Side chains at the interface of a minibinder with a bacterial BP74 domain

The site on this bacterial BP74 N-terminal domain-containing protein posed a mixed chemical problem. It offered a strand edge with backbone groups available for hydrogen bonding, set among isoleucines, aromatic rings, amides and acids, so a partner had to accommodate oily and polar groups side by side. All structures and outcomes here came from computational prediction, not measurement, and real binding may differ.

Target sequence: MRGLRHMLLAMAAAAFLSGCPCNDTVYFLVSELKTTHGDSYILPLTDPDDIAAARAIAADPGEATARIVVATIGKCADCKYINRDLLQGGRKWSWCVTGFEAFAENTIEIYDGWPTFVEDDVDGWIENTNGVIGFWSYTVTRELTPWEVLSGRLAD

Starting binder, 91 residues: GPGWNGPIQLDMEFEDGKTLQVNVYSKKKEPDPKELLRMLADFLEKNQKPDEKIKKAILRIFDKDGNVIFEYEAENITIGELIEIIRELAQ

Predicted complex (target, then binder):
Amino acid sequence: MRGLRHMLLAMAAAAFLSGCPCNDTVYFLVSELKTTHGDSYILPLTDPDDIAAARAIAADPGEATARIVVATIGKCADCKYINRDLLQGGRKWSWCVTGFEAFAENTIEIYDGWPTFVEDDVDGWIENTNGVIGFWSYTVTRELTPWEVLSGRLAD
Amino acid sequence: GPGWNGPIQLDMEFEDGKTLQVNVYSKKKEPDPKELLRMLADFLEKNQKPDEKIKKAILRIFDKDGNVIFEYEAENITIGELIEIIRELAQ
Repeated sequence: MRGLRHMLLAMAAAAFLSGCPCNDTVYFLVSELKTTHGDSYILPLTDPDDIAAARAIAADPGEATARIVVATIGKCADCKYINRDLLQGGRKWSWCVTGFEAFAENTIEIYDGWPTFVEDDVDGWIENTNGVIGFWSYTVTRELTPWEVLSGRLAD
Repeated sequence: GPGWNGPIQLDMEFEDGKTLQVNVYSKKKEPDPKELLRMLADFLEKNQKPDEKIKKAILRIFDKDGNVIFEYEAENITIGELIEIIRELAQ
């Protein structure tokens, strides 16, 4: 009775996909153009104009196209997705992007911030910045598939 | 990043001994220091208490080669007073 089992799996898969948020969220990898730290984080975008801008940056990553991702972060309890370092084995971050602000040419940060620096003291970062990130050496480098986000693994 | 500082850096030591460094970066070919100083003032206003006392503050502006071209040092001021100074420099 292969048909019933395949129908239940198909229904479960469809229900899983149908259970995604109603917004058309597109996810992007934010990482370095010139690798120094080697870490990364996941940026969720819902606004069509922001998605188009991120796609343009990711399609031709270089110094002329690259932009700083300015966003607001929160802690795990405030997160609507699992934020991971997909470049370093998919480790979970205890912080996530809760709001997107801009793709920018200018940024402010405390010390020399990067995703791991934030992870080492998320509360301290939020206290001193009101949760704003804008890592100067990071940009959008790749659009992520829903599978990559859900699995925590980059496809070949 | 790898410790590279942007065109503007503010170092602060608070009365309790805590320190904070704020860096303003620009990817622009010819960044406007006044625009960056305004960003710094706005950042401090949003994220620090205006009555908080600073034991020592050092503001540095760098050229494209990393040389310090402007330095301002203050002692025993508040965040609010520092914001006013930065905004005056940005005019």

The binder's second strand paired with the target's edge, from Thr107 to Tyr111, while its first helix lay against target Asn106, Ile108 and Thr129. Each design made substitutions in the parent, meaning the best binder up to that point.

Ala90Gly changed a second-helix residue that had no stable contact with the target. I'd call it a predicted winner for binding, and it was carried forward. Glycine made no lasting contact either, so the interface did not explain the gain.

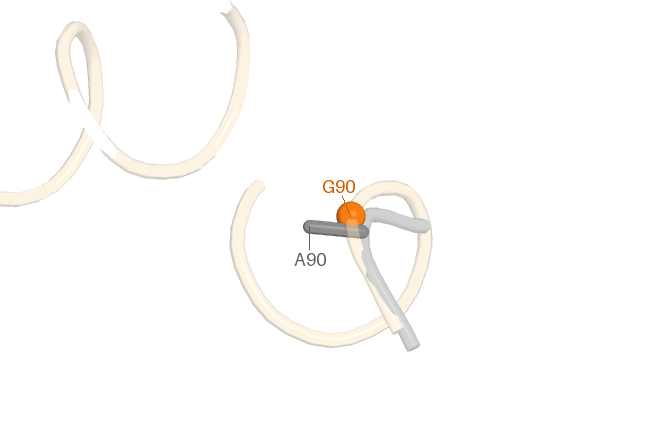
Ala90Gly, with no target residue near enough to draw; close-ups show old side chains in gray, new ones in orange and target residues in blue. Only one of the repeated predictions is pictured each time, with dashes for its possible hydrogen bonds; the discussion ignores those that don't recur across predictions.

Pro2Phe and Lys27Glu came together, both in loops. Pro2 had touched target Thr36 and His37, while Lys27 had lain against target Ala66, Ile68, Glu105 and Trp136. The model indicated impaired binding, and the parent stayed. Phe2 only grazed target Trp136. Glu27 formed a salt bridge with target Arg67 but lacked lysine's hydrogen bond to the Trp136 backbone. Losses at either position may have outweighed the new ion pair.

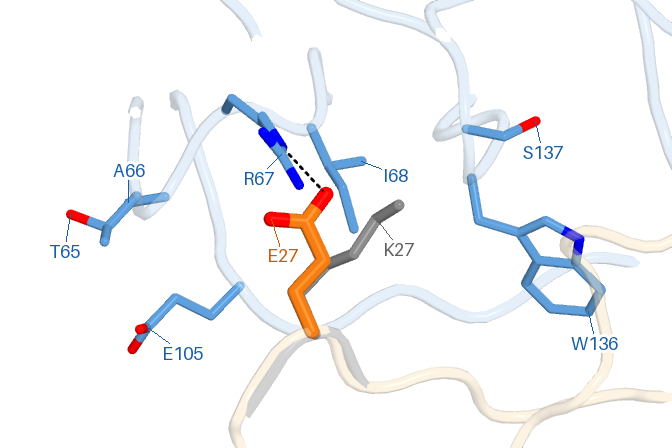
Lys27Glu among target residues including Arg67, Ile68, Glu105 and Trp136.

Lys28Ser shortened a loop residue that had rested on target Glu105. Affinity was predicted to decrease, and the substitution was dropped. Serine had no steady partner, and the hydrogen bond from binder Glu35 to target Asn106 was among the contacts lost elsewhere, suggesting a loosening around this loop.

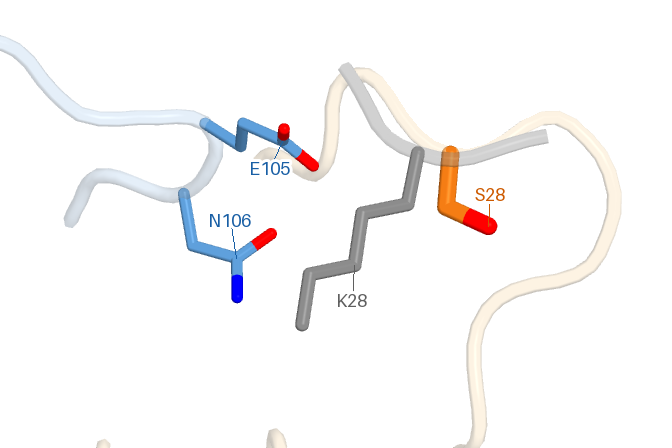
Lys28Ser with target Glu105 and Asn106.

Ile85Lys put a charge in the second helix, at a position that had not engaged the target. In the prediction this design bound less avidly, and it was set aside. Lys85 also stayed off the target, yet binder Tyr25 and Lys27 changed contacts. Replacing a hydrophobic side chain may have disturbed the binder's own packing.

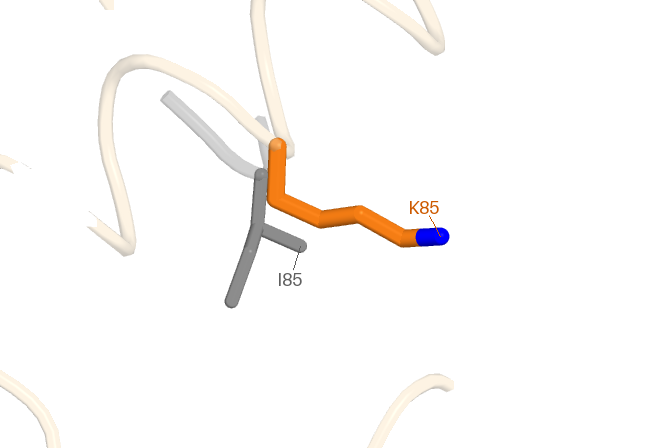
Ile85Lys, with no target residue close enough to show.

Gln21Glu altered a second-strand residue that had lain against target Tyr111 and shared a backbone hydrogen bond with it. Modelled binding weakened greatly, so glutamine stayed. Glutamate preserved both interactions, although binder Lys27 and Phe43 lost packing on target Glu105 and Ile110, respectively. A negative charge was plausibly unwelcome along a target segment carrying Glu109 and Asp112.

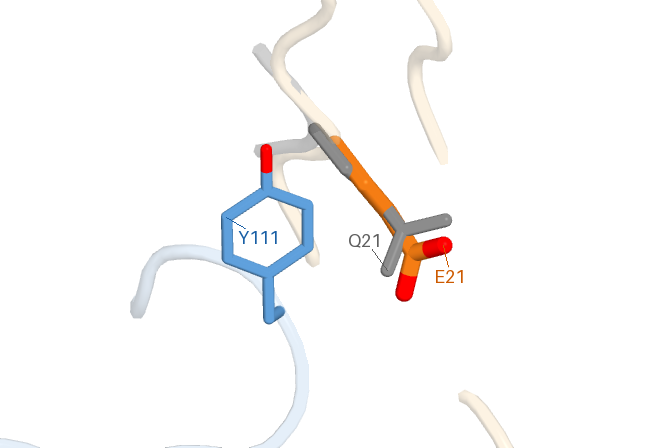
Gln21Glu beside target Tyr111.

Leu36Thr replaced a first-helix residue that had leaned on target Asn106. Binding was expected to decrease relative to the parent, which was retained. Threonine made no stable contact, probably because its shorter side chain could not span the gap.

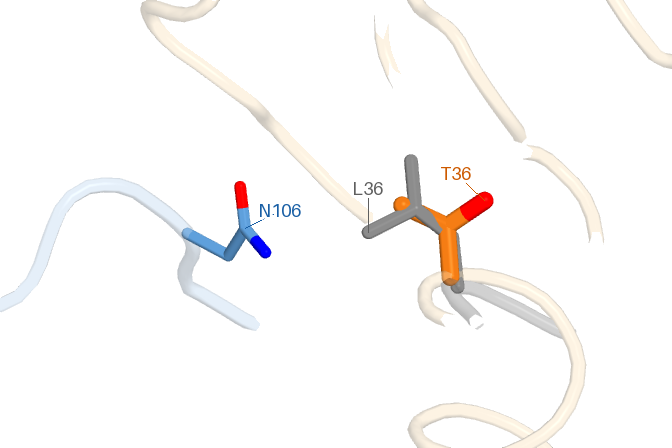
Leu36Thr with target Asn106.

Pro7Leu, in the first strand, was paired with Gln48Arg, in the loop after the first helix. Pro7 had no regular target partner, and Gln48 had just brushed target Asn128. I'd call the pair a winner for predicted binding, and both entered the parent. Leu7 remained off the interface, whereas Arg48 hydrogen-bonded to Asn128. Arginine's reach and donor groups offered a likely reason, though relieving a strand of proline could also have helped.

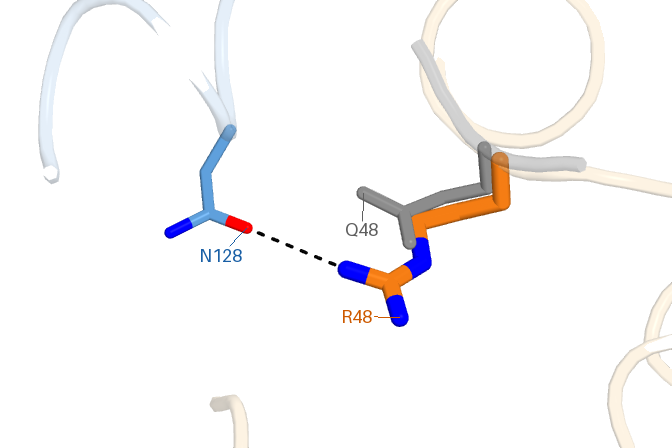
Gln48Arg with target Asn128.

Tyr25Lys and Arg48Phe were tried together. Tyr25, in the second strand, had covered target Thr107, Glu109 and Trp136, and Arg48 had bonded to target Asn128. The model returned severely impaired binding, and neither was kept. Lys25 held the backbone pairing and made salt bridges with target Glu109 and Asp112, but stopped packing against Thr107. Phe48 found no partner, and binder Val22 and Leu40 came away from target Ile108. The new charge pairs apparently could not make up for the lost ring, the lost hydrogen bond, or both.

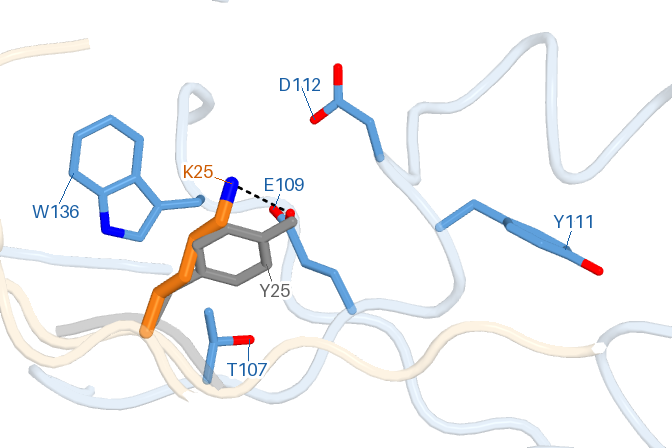
Tyr25Lys with target Thr107, Glu109, Tyr111, Asp112 and Trp136.

Lys28Ser was made again, in a parent now carrying Leu7 and Arg48, where lysine still touched target Glu105. Affinity was predicted to increase, and this design became the parent. Serine kept the Glu105 contact here, although binder Lys27 lost several interactions. The contacts did not fully explain the reversal, but serine's value may have depended on the loop sitting close enough for a small side chain to reach.

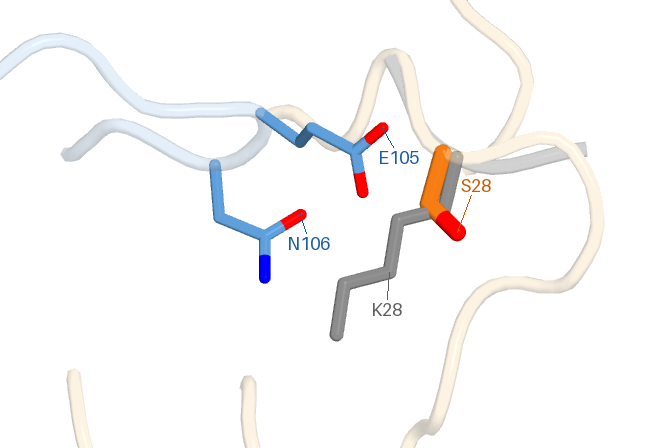
Lys28Ser beside target Glu105 and Asn106.

Ser26Asn and Ser28His enlarged two nearby residues. Ser26, ending the second strand, had hydrogen-bonded to target Asn106, and Ser28 had touched target Glu105. As modelled, the binder held the target far less avidly, and both serines stayed. Asn26 merely skimmed those two target residues, and His28 made no lasting contact. One or both replacements were probably too bulky for this corner.

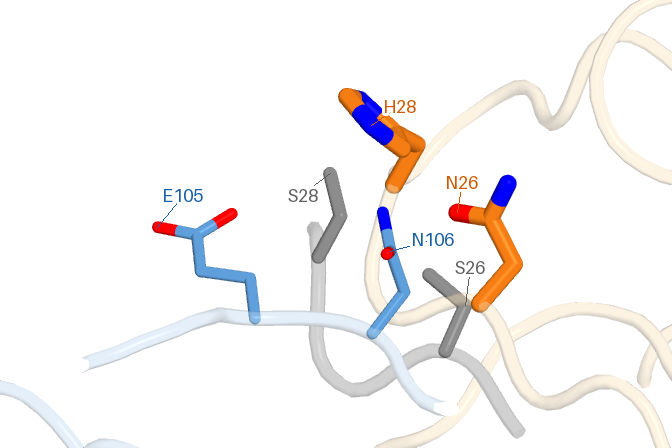
Ser26Asn and Ser28His with target Glu105 and Asn106.

Leu20Val, in the second strand, accompanied Asn47Asp, in the first helix. Leu20 had nestled against target Ile110 and Tyr111, while Asn47 had touched target Thr129 and bonded to the Asn130 backbone. Computed binding weakened sharply, and the pair was discarded. The binder could not be placed reliably, leaving its new contacts unknown. Valine's shorter reach or aspartate's lack of a side-chain hydrogen-bond donor could have contributed.

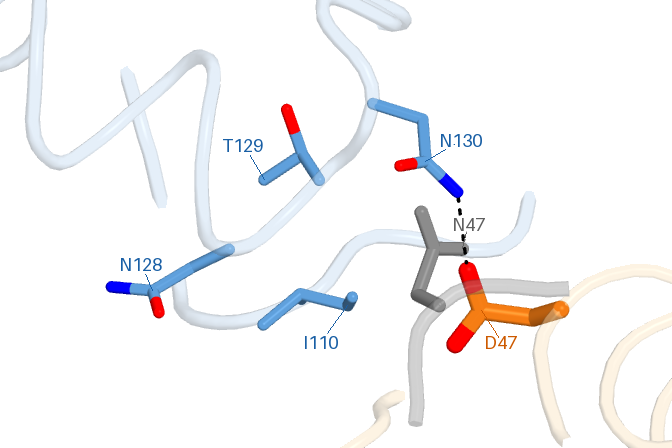
Asn47Asp with target Ile110, Asn128, Thr129 and Asn130.

Gln21Glu was repeated in the updated parent, where glutamine still paired with target Tyr111. Binding was expected to fall below the parent's, and the substitution was not adopted. The Tyr111 contacts survived, but binder Tyr25 lost its hydrogen bond to target Asp112. Charge repulsion again seemed a reasonable reading.

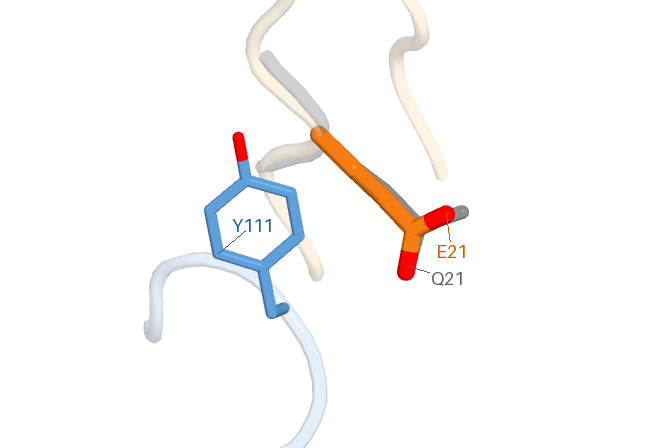
Gln21Glu with target Tyr111.

Val24Ile added one carbon to a second-strand side chain seated on target Ile108. I'd call it a heavy loser for predicted binding, and valine remained. Isoleucine touched the same residue, so the contacts gave no explanation, though the space may have been too snug for it.

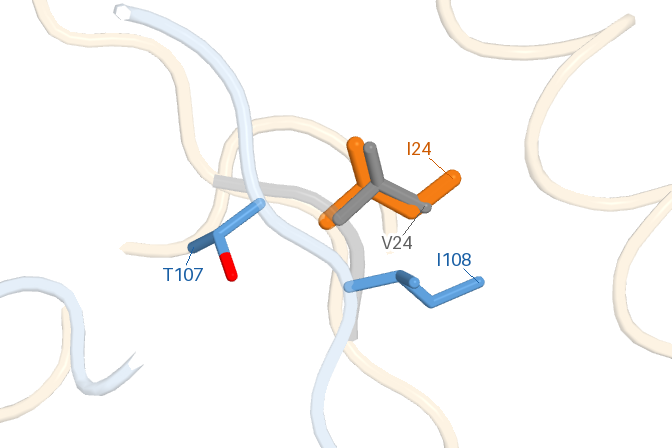
Val24Ile with target Thr107 and Ile108.

Lys29Pro changed a loop residue without a consistent target contact. The model showed essentially unaltered binding, and the parent was kept. Proline just reached target Glu105, consistent with a peripheral position.

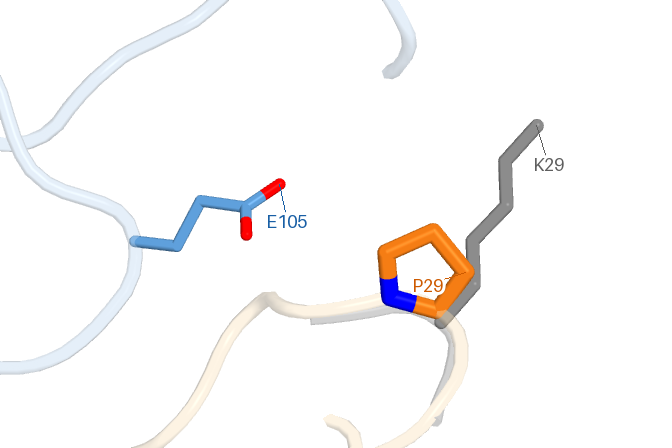
Lys29Pro with target Glu105.

Gln21Glu was then combined with Asn47Ile, changing the strand residue at target Tyr111 and the helix residue at target Thr129 and Asn130. Affinity was predicted to drop steeply, and neither was carried forward. The binder shifted on the target. Glu21 still held Tyr111, but Ile47 only grazed target Val70, Glu101 and Ala102, and binder Trp4, Leu20 and Val22 lost packing. Removing the amide may have released an anchor, although Gln21Glu had been unfavorable even alone.

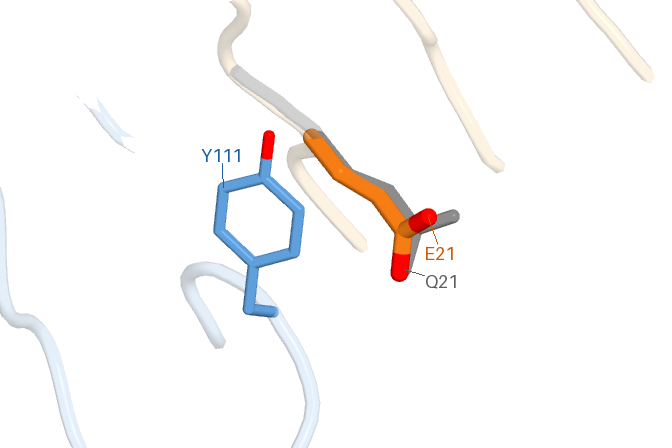
Gln21Glu with target Tyr111, the old binder laid onto the new pose.

Trp4Phe reduced an aromatic loop residue that had rested against target Trp136. The prediction suggested less avid binding, and tryptophan stayed. Phe4 had no stable contact, and gains at binder Lys27 and Met39 seemed not to compensate. The larger ring was probably needed to reach Trp136.

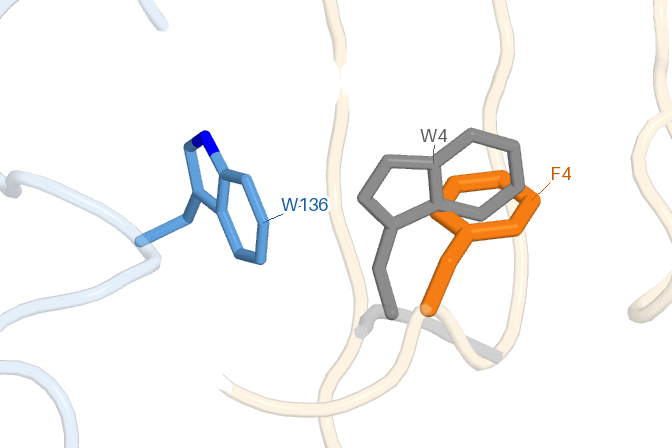
Trp4Phe with target Trp136.

The best design overall carried Pro7Leu, Lys28Ser, Gln48Arg and Ala90Gly. It was predicted to bind far better than the starting binder, with a confidently modelled interface.

Final sequence: GPGWNGLIQLDMEFEDGKTLQVNVYSKSKEPDPKELLRMLADFLEKNRKPDEKIKKAILRIFDKDGNVIFEYEAENITIGELIEIIRELGQ

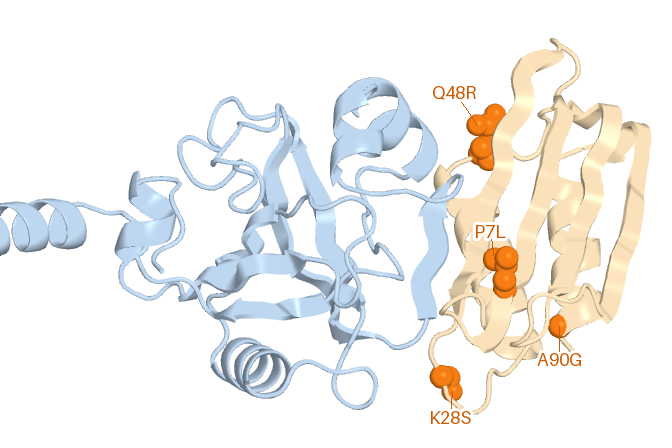
The final complex, with the target pale blue, the binder pale orange and side chains that differ from the start as orange spheres.

For this target, the predictions favored backbone pairing from binder positions 21, 23, 25 and 27 to target Tyr111, Glu109, Thr107 and Glu105. Single substitutions supported neutral glutamine at 21, compact valine at 24 against target Ile108, leucine at 36 against target Asn106, and a large aromatic at 4 against target Trp136. Paired substitutions pointed, less certainly, to leucine at 20, tyrosine at 25, small polar serine at 26, lysine at 27, and hydrogen-bond donors at 47 and 48 facing target Asn130 and Asn128. Serine at 28 was favored only once Leu7 and Arg48 were present. The predictions argued against an acid at 21, extra bulk at 24 or at 26 and 28 together, lysine at 85, and designs that gained salt bridges while giving up established packing and hydrogen bonds.